User: The target is a DUF5666 domain-containing protein from Burkholderiales: MMKLNSLMQTTVLAMGMAVMGSALAHGPAKAEHGGIVQVANDVGFELVAEADGATIYLTDHGLPMSSTGISGKITVLQGTQKAEAAIKAAGDNKLRADGVKIASGAKIVAVLDNVEEKTATVRFAVK

The starting design is a 63-residue minibinder: SNSELDSEGVSEEASKLIVPFLDKLWDEPNPDEKIFDYFVAELKAKGVKGLEGLSELWDIVIA

Computed backbone of the complex, before any changes:
């Protein structure tokens, strides 16, 4: 009897590792703070929803990226209700938005200026 | 009828139809503007009011 299951598992792992290897170079950043990770313009963004706002952590090729000089706007869609807040640099690799409430089912668009001299649009869906 | 509108000009009755549409649209990789036109026409045909904010919600979701 052939052990096709073992060969198929090895092939899947190799393809998965190759995908993960590519991710280490240009793919999604790893969640370091229990948030939602998205990639835009080769920059990783991890959104962490908090009681009265959100923090966004920046990474570039898996390393913390300075938030200095970055600003923008967060838009939160909770059902059909829209909330907006300014996004400001918060030291280190952090951006902060205050005055928005983020709950399960929210859809979030962050438009960020001056991310490596470009505008970045990052979209998050909250489970 | 005069339904109470949220801050986006969307009634609660309209939101029950709009939210599932926005959820589906969020996952669409290349949304066609005709999908929006069809959806608006469908809501109007059902007599749904409180659609003033729908264009802005569309713009946000496809951003």
């Amino acid at each position: 009897m052939m052990k096709l299951n073992s060969l198929m598992q090895t092939t899947v792992l190799a393809m998965g590792m190759a995908v993960m290897g590519s991710a280490l170079a240009h793919g999604p950043a790893k969640a370091e703070h229990g948030g939602i990770v998205q990639v835009a313009n080769d920059v990783g963004f991890e959104l962490v929803a908090e009681a009265d706002g959100a923090t966004i952590y920046l990474t570039d090729h898996g390393l913390p990226m300075s938030s200095t000089g970055i600003s923008g706007k967060i838009t939160v869609l909770q059902g059909t209700q829209k909330a907006e807040a300014a996004i400001k640099a918060a030291g280190d690799n952090k951006l902060r938005a205050d005055g928005v409430k983020i709950a399960s089912g929210a859809k979030i668009v962050a438009v960020l200026d001056n991310v490596e001299e470009k505008t970045a649009t990052v979209r998050f869906a909250v489970k | 009828s005069n339904s109470e509108l949220d801050s986006e000009g969307v009634s609660e009755e309209a939101s029950k139809l709009i939210v599932p549409f926005l959820d589906k649209l969020w996952d669409e990789p290349n949304p066609d503007e005709k999908i929006f036109d069809y959806f608006v026409a469908e809501l109007k045909a059902k007599g749904v009011k409180g659609l003033e904010g729908l264009s802005e919600l569309w713009d946000i979701v496809i951003a």

How does it sit?

Reply: It lies across several target strands and the loop containing Gly79 and Thr80. Binder helix 1 meets that loop, pairs Asp23 with target Lys107, and sets Trp26 among target Lys107, Val109, Arg123 and Ala125. On helix 3, Glu56 forms a salt bridge with target Lys82, while Ile60 rests against target Thr75, Leu77 and Lys82. All structures and binding effects here are computed, not measured.

User: Do the mutations Ser3 to Leu, Ser15 to Lys and Tyr38 to Asp make it a weaker binder?

Reply: No, a much stronger one is predicted, and all three carry forward. The pose shifts, and position 3 in the N-terminal loop, previously free, lies against target Lys82 and pairs backbones with it. Binder Glu4 and Leu5 also engage. Lys15 only grazes target Thr80, and position 38 stays uninvolved, so the newly anchored loop is the likeliest explanation.

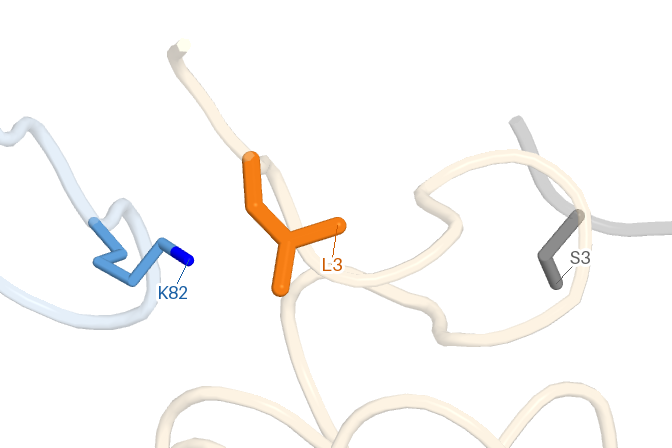
Ser3 to Leu beside target Lys82, with the old binder overlaid on the new pose, the old side chain gray, the new orange and the target blue. Here and below, any dashes link polar atoms that lie close in one sampled model; a bond that most other predictions lack is treated as absent in the text.

User: What happens to affinity with Glu4 to Lys, Leu5 to Gly and Asp23 to Phe?

Reply: Predicted affinity falls sharply against the best design so far, and no reliable pose emerges. Glu4 hydrogen-bonds to target Gln81, Leu5 pairs with target Thr80, and Asp23 attracts target Lys107. Glycine may loosen the loop, and phenylalanine cannot form a salt bridge.

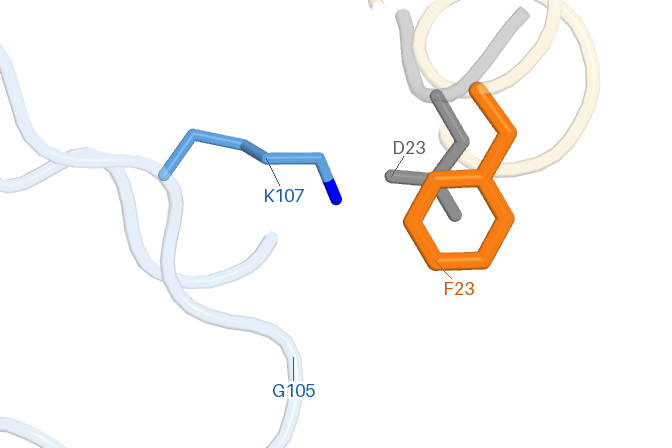
Asp23 to Phe, overlaid on the earlier pose, near target Gly105 and Lys107.

User: Do Glu4 to His, Trp26 to Glu and Leu57 to Phe sacrifice binding strength?

Reply: Yes, much predicted strength is lost, and the binder's placement is uncertain. Glutamate probably cannot cover the surface around target Val109 as tryptophan's broad ring does, though the other mutations may disturb contacts with target Gln81 and Thr80.

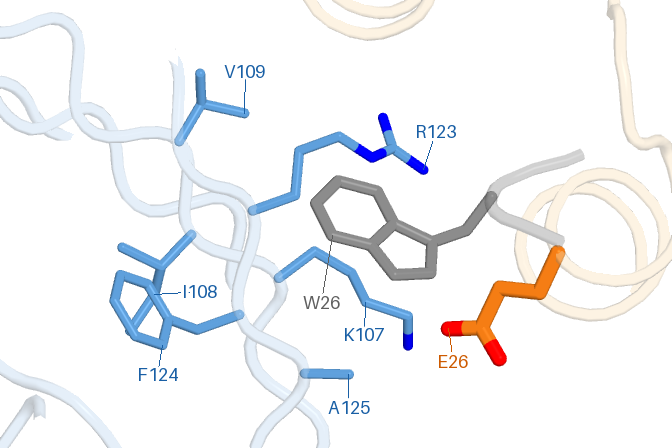
Trp26 to Glu, overlaid on the earlier pose, among target Lys107, Val109, Arg123 and Ala125.

User: Do Asn2 to Glu, Asp23 to Ala and Ile60 to Leu weaken the binder?

Reply: Yes, it is predicted to be far weaker, with no dependable pose. Alanine cannot keep the salt bridge to target Lys107. The other mutations alter side chains that meet target Ala83, Thr75 and Lys82, so the blame may be shared.

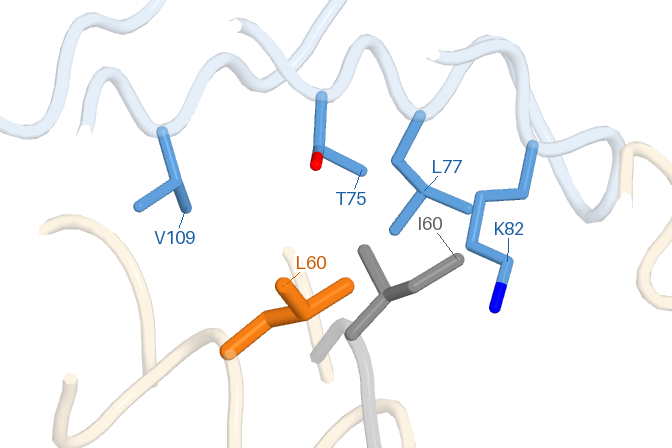
Ile60 to Leu near target Thr75, Leu77, Lys82 and Val109.

User: How does affinity respond to Asn2 to Leu, Glu56 to Gln and Ile62 to Gly?

Reply: Computed affinity drops steeply. Neutral Gln56 trades the salt bridge with target Lys82 for a backbone hydrogen bond, binder Leu3 releases that lysine, and position 2 leaves target Ala83. Glycine may also destabilize helix 3.

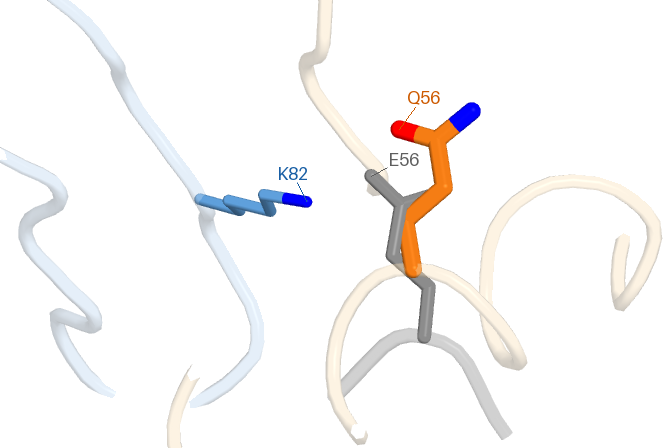
Glu56 to Gln beside target Lys82.

User: Do Glu4 to Asp, Val19 to Glu and Leu22 to Ala cost binding strength?

Reply: Yes, a great deal in the prediction, which settles on no clear pose. Val19 and, marginally, Leu22 touch target Gly79, so adding charge and removing bulk may spoil helix 1's fit. The shorter Asp4 might also miss target Gln81.

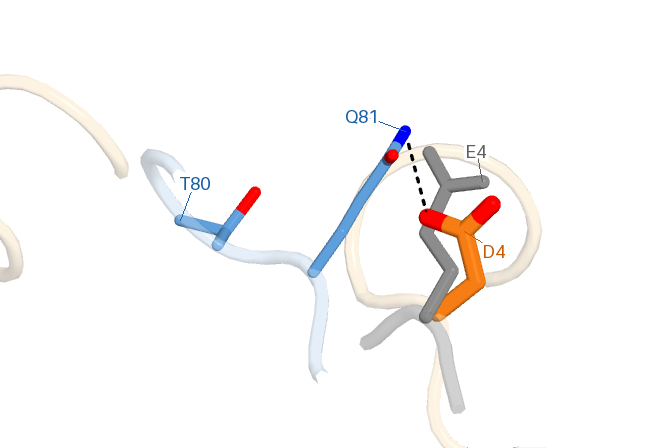
Glu4 to Asp near target Thr80 and Gln81.

User: Do Ser1 to Leu, Val61 to Leu and Ile62 to Tyr make a weaker binder?

Reply: Yes, a far weaker one is expected, without a trustworthy pose. The earlier contacts explain little: Ser1 only skims the target, Val61 has a backbone hydrogen bond with target Arg123, and Ile62 makes no lasting contact.

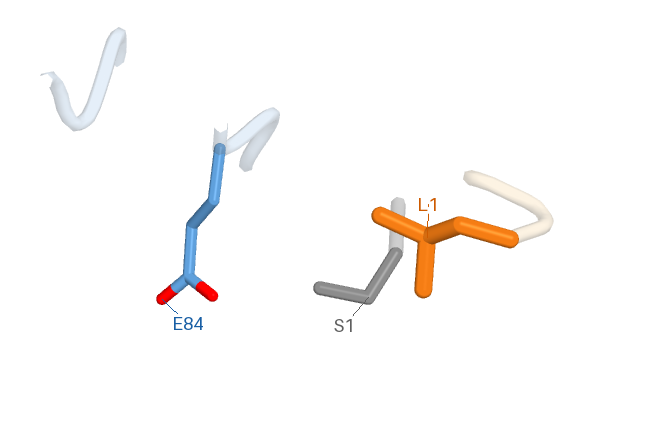
Ser1 to Leu near target Glu84.

User: What happens to affinity with Asn2 to Glu, Glu4 to Ser and Ile62 to Trp?

Reply: Modelled affinity falls heavily. Position 2 leaves target Ala83, and position 4 loses its hydrogen bond to target Gln81. Trp62 reaches target Arg123, but the pose shifts, and binder Trp26 loses target Val109 and its bond to Arg123. Its new contacts nearby apparently do not compensate.

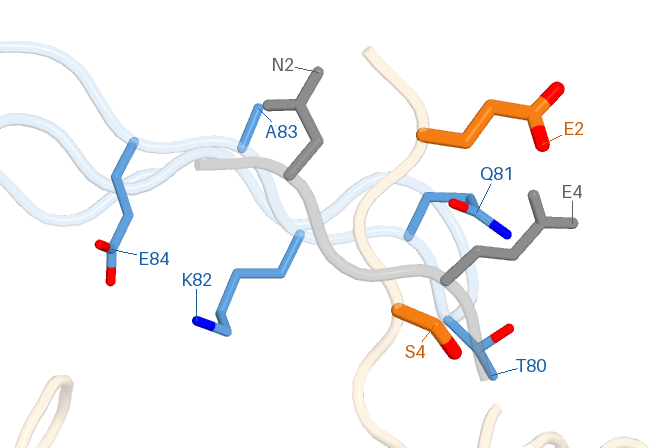
Glu4 to Ser and Asn2 to Glu along target Thr80 through Glu84.

User: Do Glu4 to Ser and Ala63 to Leu sacrifice strength?

Reply: No, predicted strength improves, and both mutations are kept. Ser4 gives up the bond to target Gln81, but binder Ser1 gains hydrogen bonds with target Lys82 and Glu84, and Asn2 with the Glu84 backbone. Terminal Leu63 still touches target Val109 while losing the bond to Arg123. The better-attached N-terminus plausibly outweighs those losses.

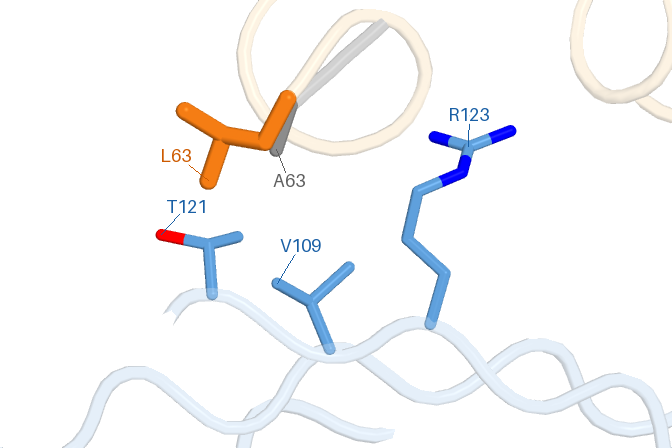
Ala63 to Leu near target Val109, Thr121 and Arg123.

User: Do Lys15 to Arg, Trp26 to Tyr and Val61 to His weaken binding?

Reply: Yes, predicted binding is much weaker, and the pose is unresolved. Tyrosine is aromatic but may be too small to span target Lys107, Val109 and Arg123. The other mutations, beside target Thr80 and Arg123, could also contribute.

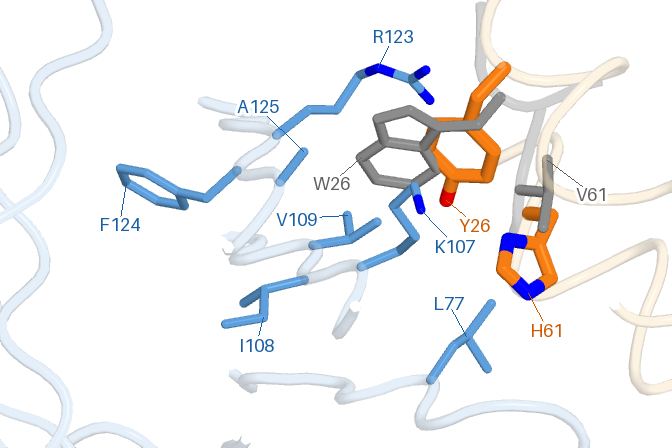
Trp26 to Tyr and Val61 to His, overlaid on the earlier pose, near target Lys107, Val109 and Arg123.

User: How does affinity fare with Asn2 to Trp, Trp26 to Glu and Val61 to Trp?

Reply: It is predicted to plunge, leaving no credible pose. A charge again replaces the ring covering target Val109, while bulky tryptophans may crowd the hydrogen bonds with target Glu84 and Arg123.

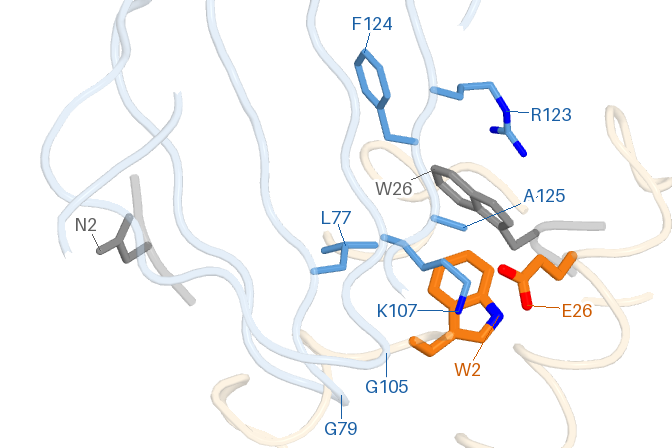
Trp26 to Glu and Asn2 to Trp, overlaid on the earlier pose, with target Lys107, Arg123 and Ala125.

User: Do Leu5 to Phe, Leu22 to Gln and Val61 to Trp sacrifice strength?

Reply: Yes, the computed loss is large. Phe5 still touches target Thr80 but no longer pairs backbones with it, and binder Ser1 and Asn2 lose their hydrogen bonds. Gln22 gains a bond to the backbone of target Gly79 and Trp61 keeps the one to target Arg123, seemingly too little to offset the loosened loop.

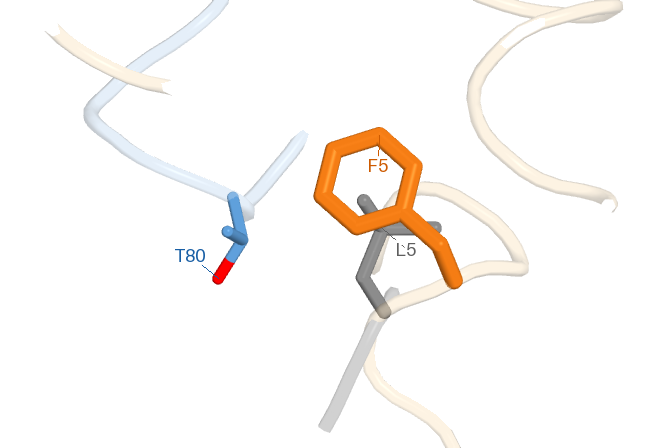
Leu5 to Phe beside target Thr80, with the old binder overlaid on the new pose.

User: Do Asp32 to Thr, Ile60 to Val and Leu63 to Ala make a weaker binder?

Reply: No, a stronger one is predicted, and it becomes the best design so far. Ala63 regains its backbone hydrogen bond with target Arg123, and binder Trp26 extends onto target Phe124 and Ala125. Val60 keeps target Thr75 and Lys82 but loses Leu77, while Thr32 lies outside the interface. The smaller side chains may let the binder seat better.

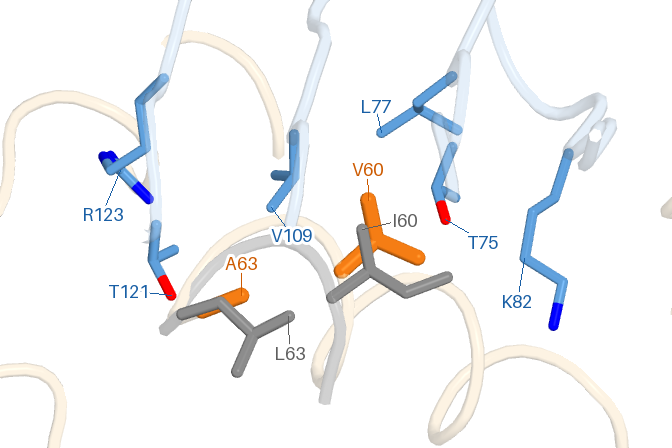
Ile60 to Val and Leu63 to Ala near target Thr75, Lys82, Val109 and Arg123.

User: What happens to affinity with Ser4 to Ala, Leu22 to Val and Val60 to Ala?

Reply: Expected affinity falls sharply, and the binder cannot be placed reliably. Alanine may be too short to reach target Thr75 and Lys82 from position 60. Ser4 and Leu22 only brush the target, although valine could also strain helix 1.

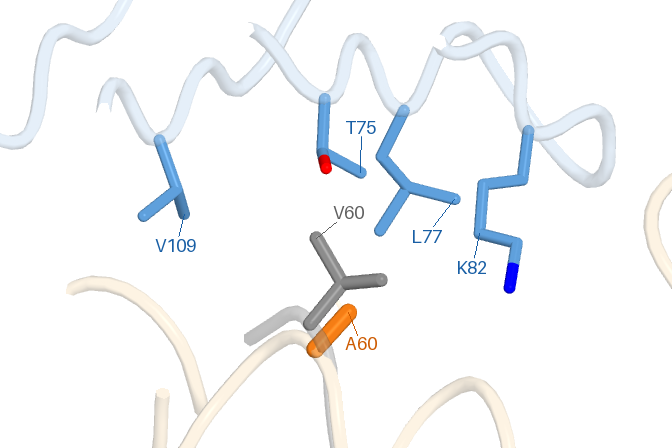
Val60 to Ala near target Thr75, Leu77, Lys82 and Val109.

User: Do Lys24 to Arg, Leu57 to Tyr and Ile62 to Thr cost strength?

Reply: Yes, predicted strength drops greatly. On helix 3, Tyr57 adds contact with target Lys82 and a bond to the Thr80 backbone, while binder Ser1 loses its bond to Lys82. Neither Arg24 nor Thr62 engages the target. These contacts do not explain so large a loss.

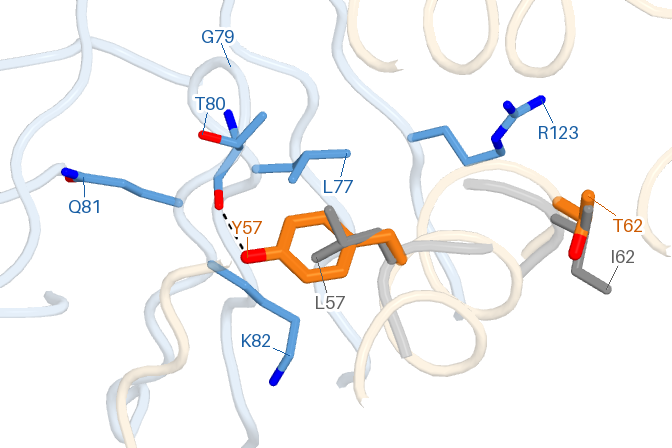
Leu57 to Tyr and Ile62 to Thr near target Leu77, Thr80, Lys82 and Arg123.

User: Do Leu3 to Asp and Lys15 to Leu weaken the binder?

Reply: Yes, it is modelled as far weaker. Despite its negative charge, Asp3 touches target Lys82 without a salt bridge and loses the backbone pairing. Binder Asn2 detaches and Leu15 barely reaches target Thr80, which probably outweighs Ser4's new bond to target Gln81.

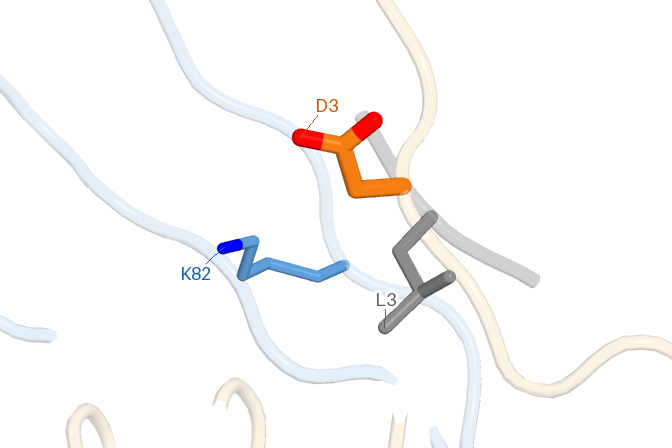
Leu3 to Asp beside target Lys82.

User: How does affinity respond to Leu3 to Ser and Glu56 to Asp?

Reply: Predicted affinity falls. Ser3 keeps the backbone pairing with target Lys82 but lacks leucine's packing, and Asp56 loses the salt bridge to the same lysine. Aspartate has the matching charge but apparently not the reach.

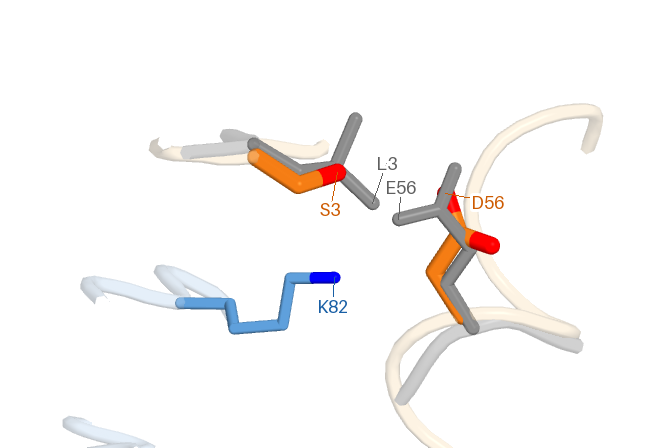
Leu3 to Ser and Glu56 to Asp beside target Lys82.

User: Do Leu3 to Tyr, Leu5 to Phe and Ile35 to Glu sacrifice strength?

Reply: Yes, a large loss is predicted. Backbone pairing with target Lys82 and Thr80 disappears, suggesting that aromatic rings fit this loop poorly, and binder Trp26 leaves target Phe124 and Ala125. Glu35 is outside the interface but might disturb helix 2.

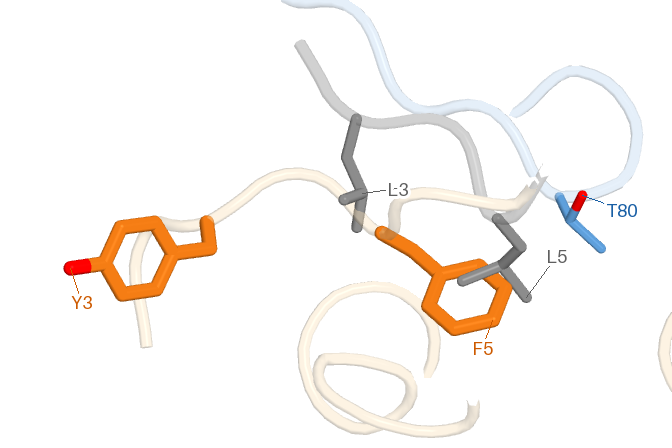
Leu3 to Tyr and Leu5 to Phe near target Thr80, with the old binder overlaid on the new pose.

User: Which design is best overall?

Reply: The design from the trial that introduces Thr32 and Val60, predicted to bind far better than the start: SNLSLDSEGVSEEAKKLIVPFLDKLWDEPNPTEKIFDDFVAELKAKGVKGLEGLSELWDVVIA

It carries Ser3 to Leu, Glu4 to Ser, Ser15 to Lys, Asp32 to Thr, Tyr38 to Asp and Ile60 to Val.

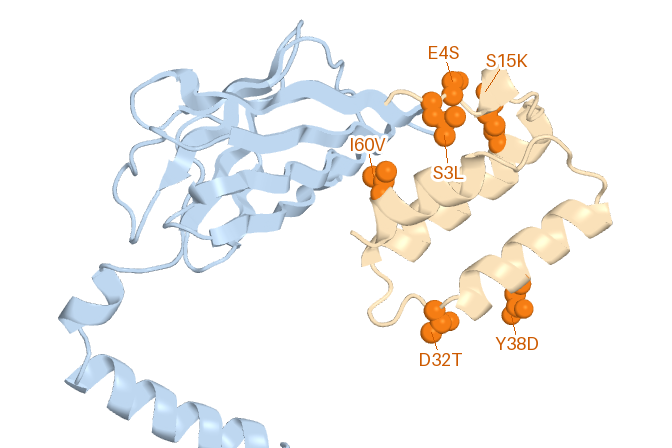
The final complex, with the target pale blue, the binder pale orange and side chains that differ from the start as orange spheres.

User: What does this target want from a binder?

Reply: The mutations come in groups, so individual preferences are inferred. The predictions favor an N-terminal loop whose Leu3 and Leu5 pair backbones with target Lys82 and Thr80, supported by small, polar Ser1 and Asn2. On helix 1, they favor nonpolar Val19 and Leu22 near target Gly79, acidic Asp23 opposite target Lys107, and the broad Trp26 ring over target Val109 and Arg123. On helix 3, they favor Glu56, long enough to reach target Lys82, and moderately sized hydrophobic residues at 57, 60 and 61, followed by a small Ala63.

They disfavor replacing Trp26, removing either salt bridge, putting aromatics at 3, 5, 57 or 61, adding charge at 3 or 19, and trimming position 60 to alanine.